# Shaping a nanobody against a DUF2479 protein

The target is a DUF2479 domain-containing protein from Eubacteriales, and the sequence here may be just one domain of it.

Target sequence: MKINEIKALDYQTDGDLLTIPFAETSVEAVLALDSAVLTVKTDAGDPVEVLAGYALKTATVAAADPTSVTAVYTRAVDGTAAALDTISARLVESEKENKLLKAQVSAATERSDFIEDCIAEMAVQVYNDEV

The site of interest is a strand running from Leu56 to Ala62, the loop after it carrying Ala63, Ala64 and Pro66, and a nearby helical patch of Val27, Glu28 and Leu31.

Starting nanobody: QVQLVESGGGLVQTGDSLRLSCAASGRTSSIELMGWFRQAPGKERELVAAISKNDVILYYADFAKGRFTISRDNAKNMLYLRMSSLKPEDTAVYYCAAGRSVEDMLRAEEYDYWGQGTQVTVSS

Predicted complex (target, then binder):
Amino acid sequence: MKINEIKALDYQTDGDLLTIPFAETSVEAVLALDSAVLTVKTDAGDPVEVLAGYALKTATVAAADPTSVTAVYTRAVDGTAAALDTISARLVESEKENKLLKAQVSAATERSDFIEDCIAEMAVQVYNDEV
Amino acid sequence: QVQLVESGGGLVQTGDSLRLSCAASGRTSSIELMGWFRQAPGKERELVAAISKNDVILYYADFAKGRFTISRDNAKNMLYLRMSSLKPEDTAVYYCAAGRSVEDMLRAEEYDYWGQGTQVTVSS
């Protein structure tokens, strides 16, 4: 899987702690991540989840393998964190809907005349309702 | 242009706790990395712990895990090392160091600024 654009082996939550074993990366790259919004993706690049409201606590590298970075994040325990979780879930759903809508637009490109006719009919209705 | 001054060293007994302090002054805005090194007699200088400018802990040596804590007070430009459960093998000169990049933080050569060192001696 990936988190944002960095390979991750997994992610685990335990209360307010989020632990991510990043792979094939560096401490510098992990420190540069915007942890306000972390997007979990499948290996195919499909968004699965958005993790929001986290702040990086530790980013430790093994001396034997400097490309493996284990990051530990903490999350605020107040109502702001709960609101960010709700917004993150809606963002993932919106991204899925956007991907579907792009496919629908591609299919409807060959039917542009029908869409133009619908727009013209709505414009006529707006004029006719003005008395 | 950055000056680092350690304090808090001394003679203690096995099992004691001690807090080292490092005061940073000068043009500290370019510092991305701070750390504590130690050098025992006849040994090479070694990294004890490191922390980023944003208080992200980057490293603890195996001997420090569970016993030592690195921290910062940005308002006072202070770096701390709290040492607990001290052992005779922790006897060394402890150095505060600062660098401009977190890259290669395990290497002493990547640290541009150094304090004078403070002696910590742990008796049996």

Residues are numbered sequentially along each chain, without an antibody numbering scheme. All structures and binding effects here are model predictions, so experiments might show something different. Swaps are always in the binder, and each design is compared with the reference, the best design so far.

## Design 1

Val56 to Phe in CDR2 and Val102 to Ile in CDR3 enlarge two hydrophobic side chains. The starting nanobody cannot be placed reliably on the target, so neither valine has known partners. Is this pair neutral for binding?

No, it is predicted to be detrimental. The variant's position is also uncertain, so contacts offer no explanation.

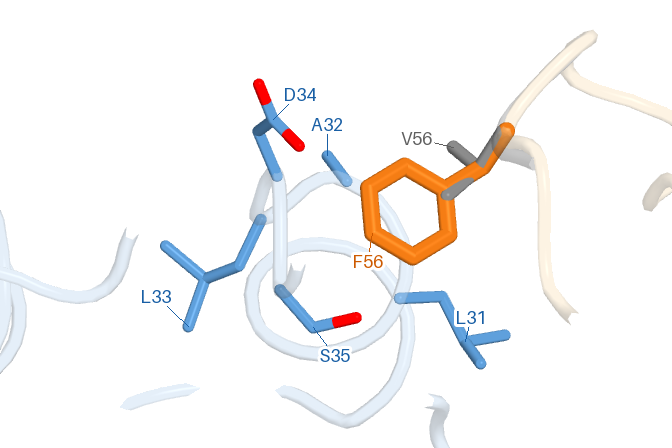
Val56 to Phe near target Leu31 to Ser35, with the old binder laid onto the new pose (old side chain gray, new orange, target residues blue). Only one of the repeated predictions is pictured each time, with dashes for its possible hydrogen bonds; the description keeps to bonds found in a majority of the models.

## Design 2

Asp55 to Thr and Ile57 to Thr in CDR2 join Ser101 to Ile in CDR3, all at positions without known contacts. Which way does predicted binding move?

Downward. CDR2 gives up a charge and some hydrophobic surface while CDR3 gains some, but no trustworthy complex shows which matters.

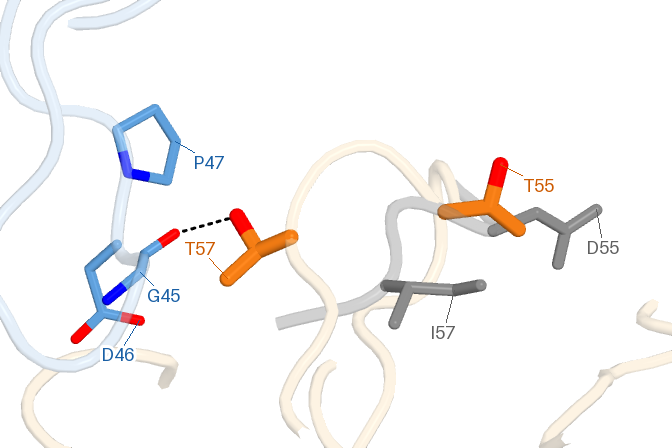
Ile57 to Thr and Asp55 to Thr near target Gly45, Asp46 and Pro47, with the old binder laid onto the new pose.

## Design 3

Val56 to Gln, Val102 to Leu and, also in CDR3, Leu106 to Val replace three hydrophobic residues whose partners are unknown. Is the expected effect on affinity enhancing, neutral or detrimental?

Detrimental. The binding mode stays unresolved, and no single swap can be blamed.

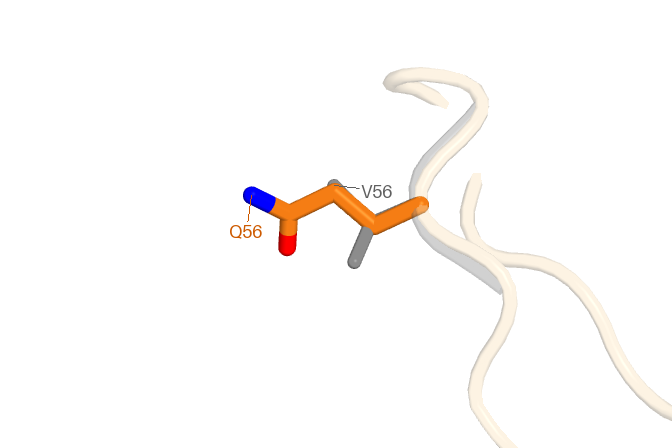
Val56 to Gln, with the old binder laid onto the new pose and no target residue close enough to draw.

## Design 4

Asp55 to Gln and Ile57 to Ser put neutral polar groups at two CDR2 positions with no assigned contacts. If built, would this variant outbind the reference?

Probably not; it is predicted to fall short. No dependable interface emerges to say why.

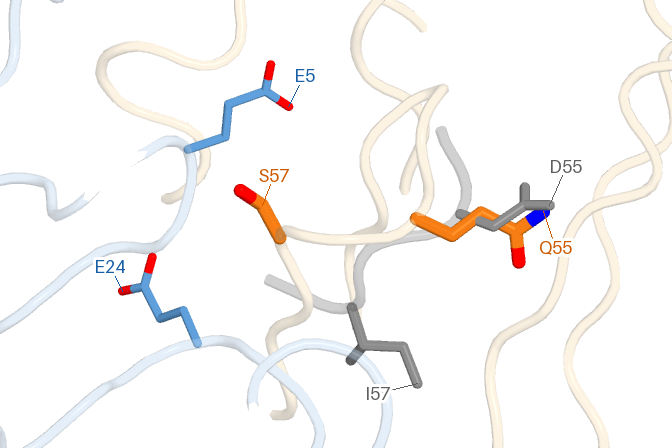
Ile57 to Ser and Asp55 to Gln near target Glu5 and Glu24, with the old binder laid onto the new pose.

## Design 5

At those same positions, Asp55 to Glu lengthens the acid and Ile57 to Val trims a carbon. Do these conservative swaps make a weaker binder?

Yes, weaker in the prediction, again without a credible pose to interpret.

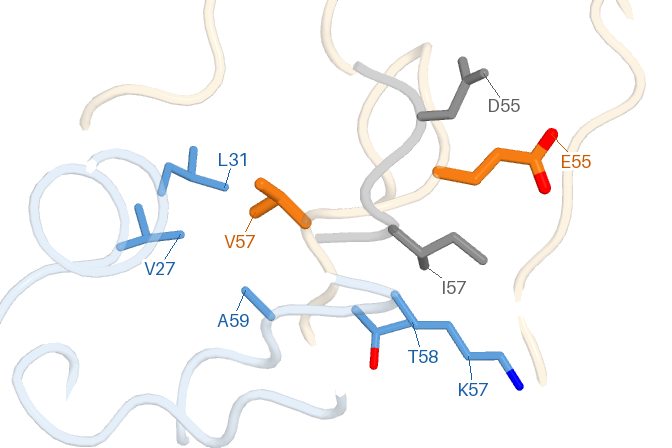
Ile57 to Val and Asp55 to Glu, with target Val27, Leu31 and Lys57 to Ala59.

## Design 6

Ile57 to Val now comes with Asp55 to Asn, which keeps the shape but drops the charge. The old residues' partners remain unknown. Is this a neutral change?

Yes, predicted binding is about the same, and the reference stands. Asn55 fares better than Glu55 in this background, though neither variant docks convincingly.

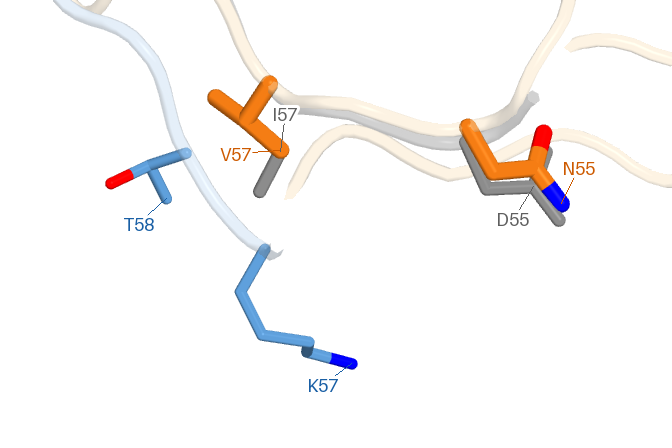
Ile57 to Val and Asp55 to Asn, with target Lys57 and Thr58.

## Design 7

Asp55 to Glu accompanies Met105 to Arg, which adds a positive charge to CDR3. Neither old residue has an established contact. In which direction does modelled binding go?

It deteriorates. With the placement unsettled, the cause is unclear.

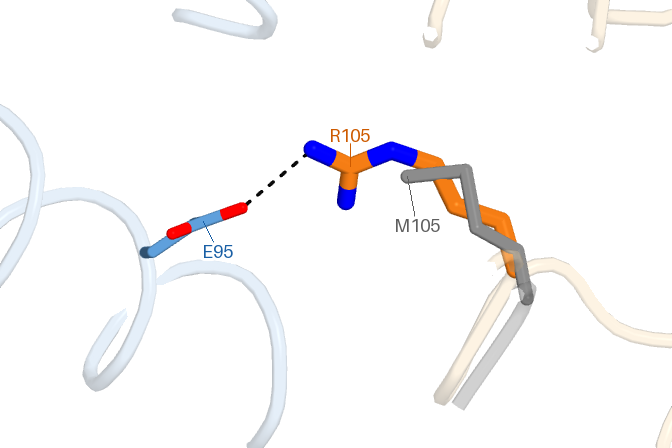
Met105 to Arg near target Glu95, with the old binder laid onto the new pose.

## Design 8

Asp55 to Leu, Val102 to Lys and Leu106 to Phe remove an acid, add a base and introduce a ring, at positions with no known partners. Should the effect on affinity be classed as enhancing, neutral or detrimental?

The model says detrimental, and gives no reliable contacts to explain it.

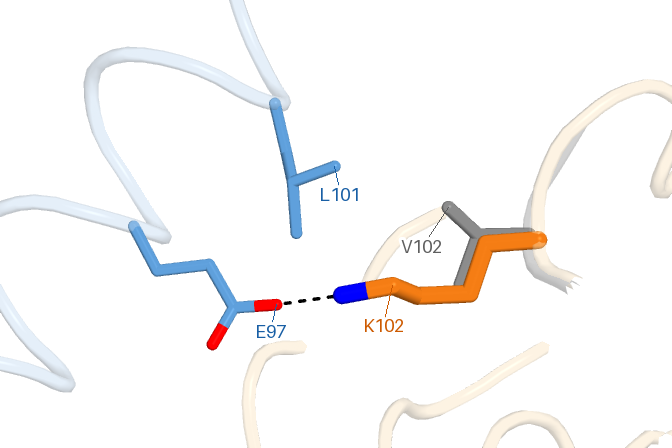
Val102 to Lys near target Glu97 and Leu101, with the old binder laid onto the new pose.

## Design 9

Ser101 to Asp and Val102 to Pro bring charge and backbone rigidity to a part of CDR3 whose contacts are unknown. Would this variant beat the reference?

Probably not, as predicted binding declines. Proline may constrain the loop awkwardly, but there is no firm pose to check.

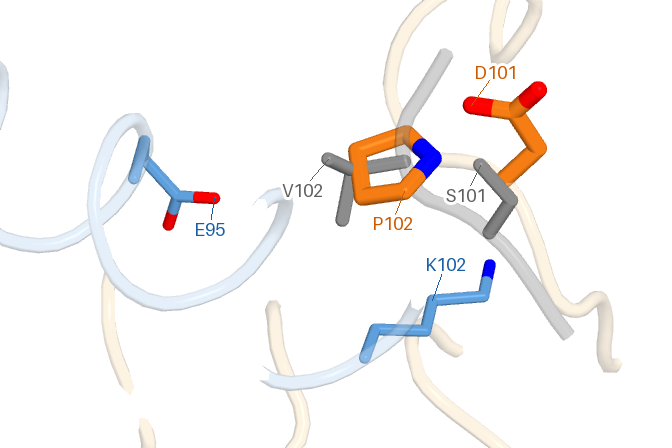
Val102 to Pro and Ser101 to Asp near target Glu95 and Lys102, with the old binder laid onto the new pose.

## Design 10

Ser29 to Asp in CDR1, Tyr59 to Ile in CDR2 and Leu106 to Trp in CDR3 change every loop, again where no contacts are established. Is the binder weakened?

No, it is predicted to be far stronger, and it becomes the reference. A defined interface appears: Ile59 rests against target Val61 and Ala63, Trp106 lies on target Pro66, and Asp29 finds no consistent partner. CDR2 runs alongside the target's strand, joined by backbone hydrogen bonds as in a β-sheet.

Isoleucine suits strands and small hydrophobic neighbours, and aromatic rings stack well on proline. Both probably help, but their shares cannot be separated.

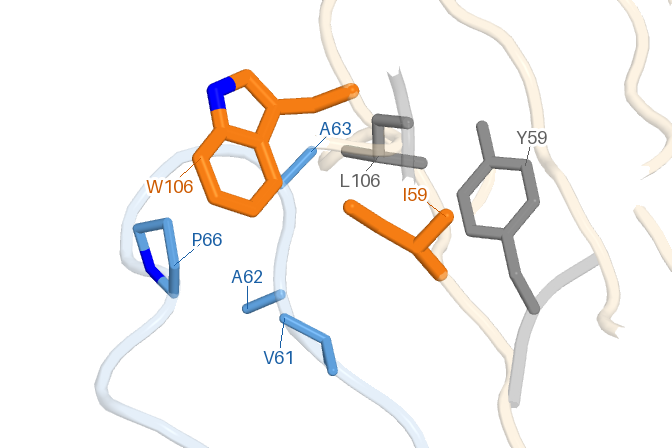
Tyr59 to Ile and Leu106 to Trp, with target Val61, Ala62, Ala63 and Pro66.

## Design 11

Val56 to His, Ile57 to Trp and Leu58 to Gln rewrite the paired strand. Val56 contacts target Leu56, Ile57 meets target Val27 and Leu31, and Leu58 covers target Thr58 and Thr60. The backbone of Val56 bonds to target Ala59, and that of Leu58 to target Ala59 and Val61. Are these swaps neutral?

No, they are predicted to be severely detrimental, and the defined pose is lost. Tryptophan may crowd the helix, while histidine and glutamine likely suit the nonpolar contacts poorly.

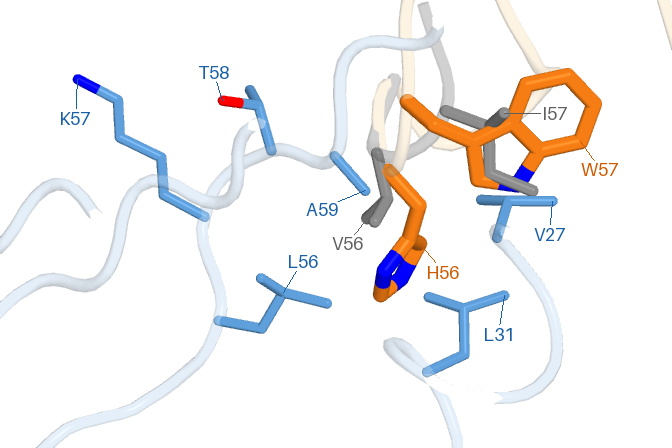
Val56 to His and Ile57 to Trp, laid onto the earlier design's pose, with target Val27, Leu31 and Leu56 to Ala59.

## Design 12

Val56 to Asp and Ile59 to His replace the residues touching target Leu56 and target Val61 and Ala63, respectively. Which way does computed binding shift?

Sharply downward, and the binder can no longer be placed reliably. Burying polar groups against hydrocarbon is a plausible cost, and aspartate is also a poor strand former.

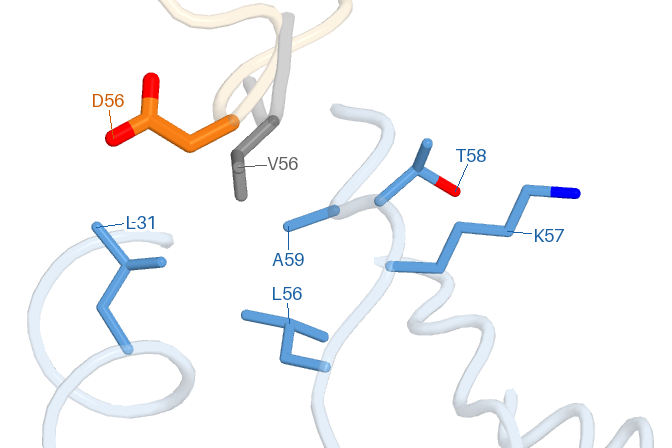
Val56 to Asp, laid onto the earlier design's pose, with target Leu31 and Leu56 to Ala59.

## Design 13

Asp55 to Glu alters a residue that only grazes target Lys57 and Thr58. Leu58 to Phe alters the one spanning target Thr58 and Thr60. Is the predicted effect enhancing, neutral or detrimental?

Enhancing, and both swaps enter the reference. The partners and the backbone bonds at position 58 are unchanged. The flat ring may cover the threonines more fully, and glutamate may reach closer to the lysine, though its contact remains marginal.

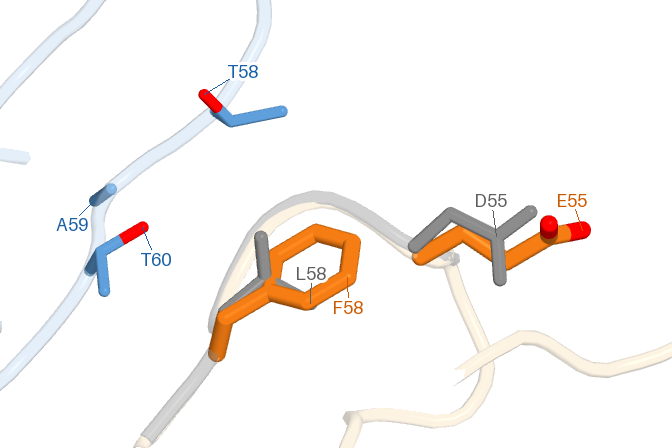
Leu58 to Phe and Asp55 to Glu, with target Thr58, Ala59 and Thr60.

## Design 14

Ile57 to Val shortens the side chain facing target Val27 and Leu31, while Val102 to Ile lengthens one with no regular target contact. If made, would this variant bind better than the reference?

Most likely yes, according to the prediction, so both swaps are kept. Val57 retains both partners and Ile102 now brushes them too, so the pair may share the helical patch more snugly. Each swap appeared earlier without a gain, suggesting that their value depends on the surrounding design.

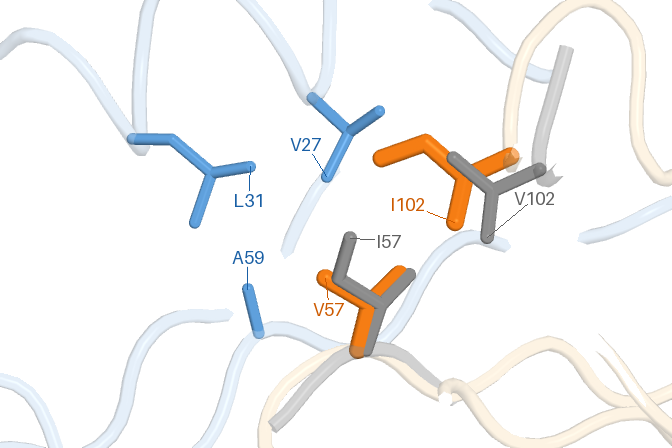
Ile57 to Val and Val102 to Ile, with target Val27, Leu31 and Ala59.

## Design 15

Val56 to Ile enlarges a residue now touching target Leu56 and Thr58. Ile59 to Tyr restores the original residue beside target Val61 and Ala63. Does this make a weaker binder?

Yes, the model expects weaker binding. Both positions keep their partners and Trp106 gains contact with target Val61, but the binder's framework Tyr60 loses its backbone hydrogen bonds to target Val61 and Ala63. The bulkier Tyr59 may pry this end of the pairing open, although Ile56 could contribute.

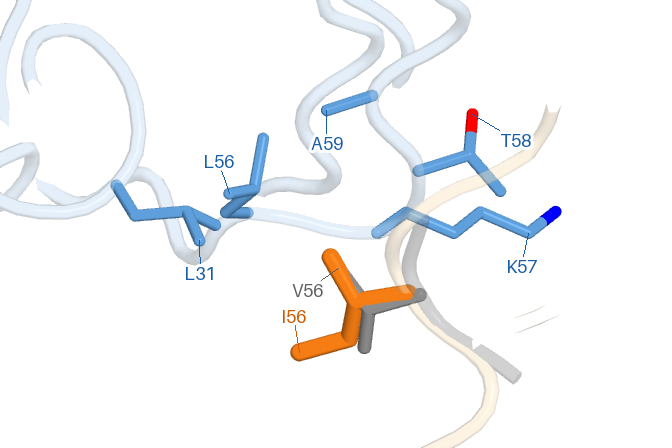
Val56 to Ile, with target Leu31 and Leu56 to Ala59.

## Design 16

Phe58 to Leu and Ile59 to Met keep hydrophobic residues over target Thr58 and Thr60 and over target Val61 and Ala63. Is the change neutral for binding?

No, it is computed to be detrimental, although the same contacts persist. Leucine probably covers less surface than the ring, consistent with design 13, and flexible methionine may support the strand less well than isoleucine.

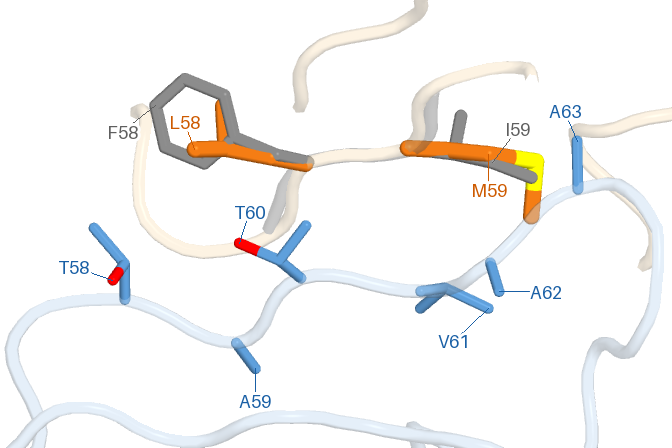
Phe58 to Leu and Ile59 to Met, with target Thr58 to Ala63.

## Design 17

Phe58 to Arg and Ile59 to Pro replace the same two residues, which line the target's strand and the start of its loop. Where does predicted binding head?

Steeply downward, with no dependable pose remaining. Proline tends to break strands and probably disrupts the neighbouring backbone bonds, while arginine replaces a nonpolar ring with a charge.

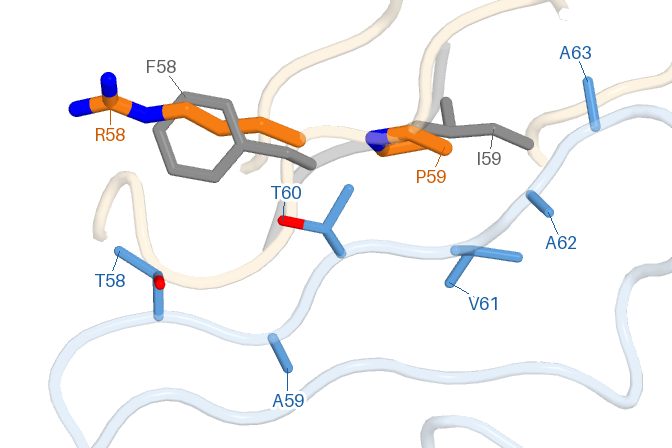
Phe58 to Arg and Ile59 to Pro, laid onto the earlier design's pose, with target Thr58 to Ala63.

## What this target wants

Design 14 is the best overall, with a confidently modelled interface and far better predicted binding than the start. It carries Asp29, Glu55, Val57, Phe58, Ile59, Ile102 and Trp106.

Final nanobody: QVQLVESGGGLVQTGDSLRLSCAASGRTDSIELMGWFRQAPGKERELVAAISKNEVVFIYADFAKGRFTISRDNAKNMLYLRMSSLKPEDTAVYYCAAGRSIEDMWRAEEYDYWGQGTQVTVSS

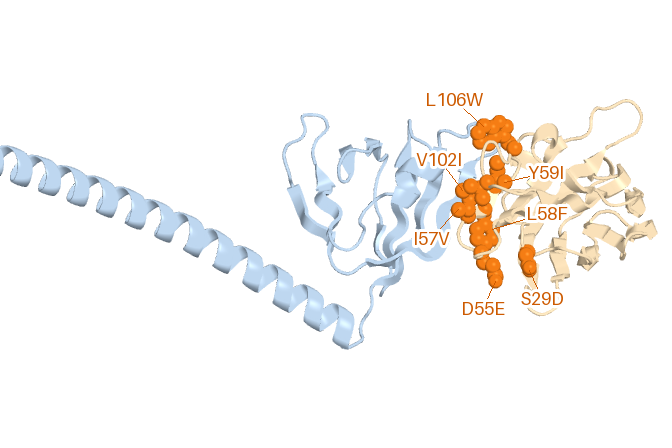
The final complex, with the target pale blue, the binder pale orange and side chains that differ from the start as orange spheres.

The predictions favor a binder that pairs with the target's strand, with the backbones of binder Val56, Phe58 and Tyr60 hydrogen-bonding to target Ala59, Val61 and Ala63.

Along that pairing, they favor compact, β-branched hydrophobic residues: Val56 against target Leu56 and Thr58, Val57 against target Val27 and Leu31, and Ile59 against target Val61 and Ala63. Aromatic rings suit position 58, over the target's two threonines, and position 106, on target Pro66. Binder positions 29, 55 and 102 make little or no contact.

The predictions argue against polar or charged residues at binder positions 56 to 59, bulky rings at 57 or 59, and proline within the strand. Since every design combines swaps, this overall pattern is better supported than any single preference.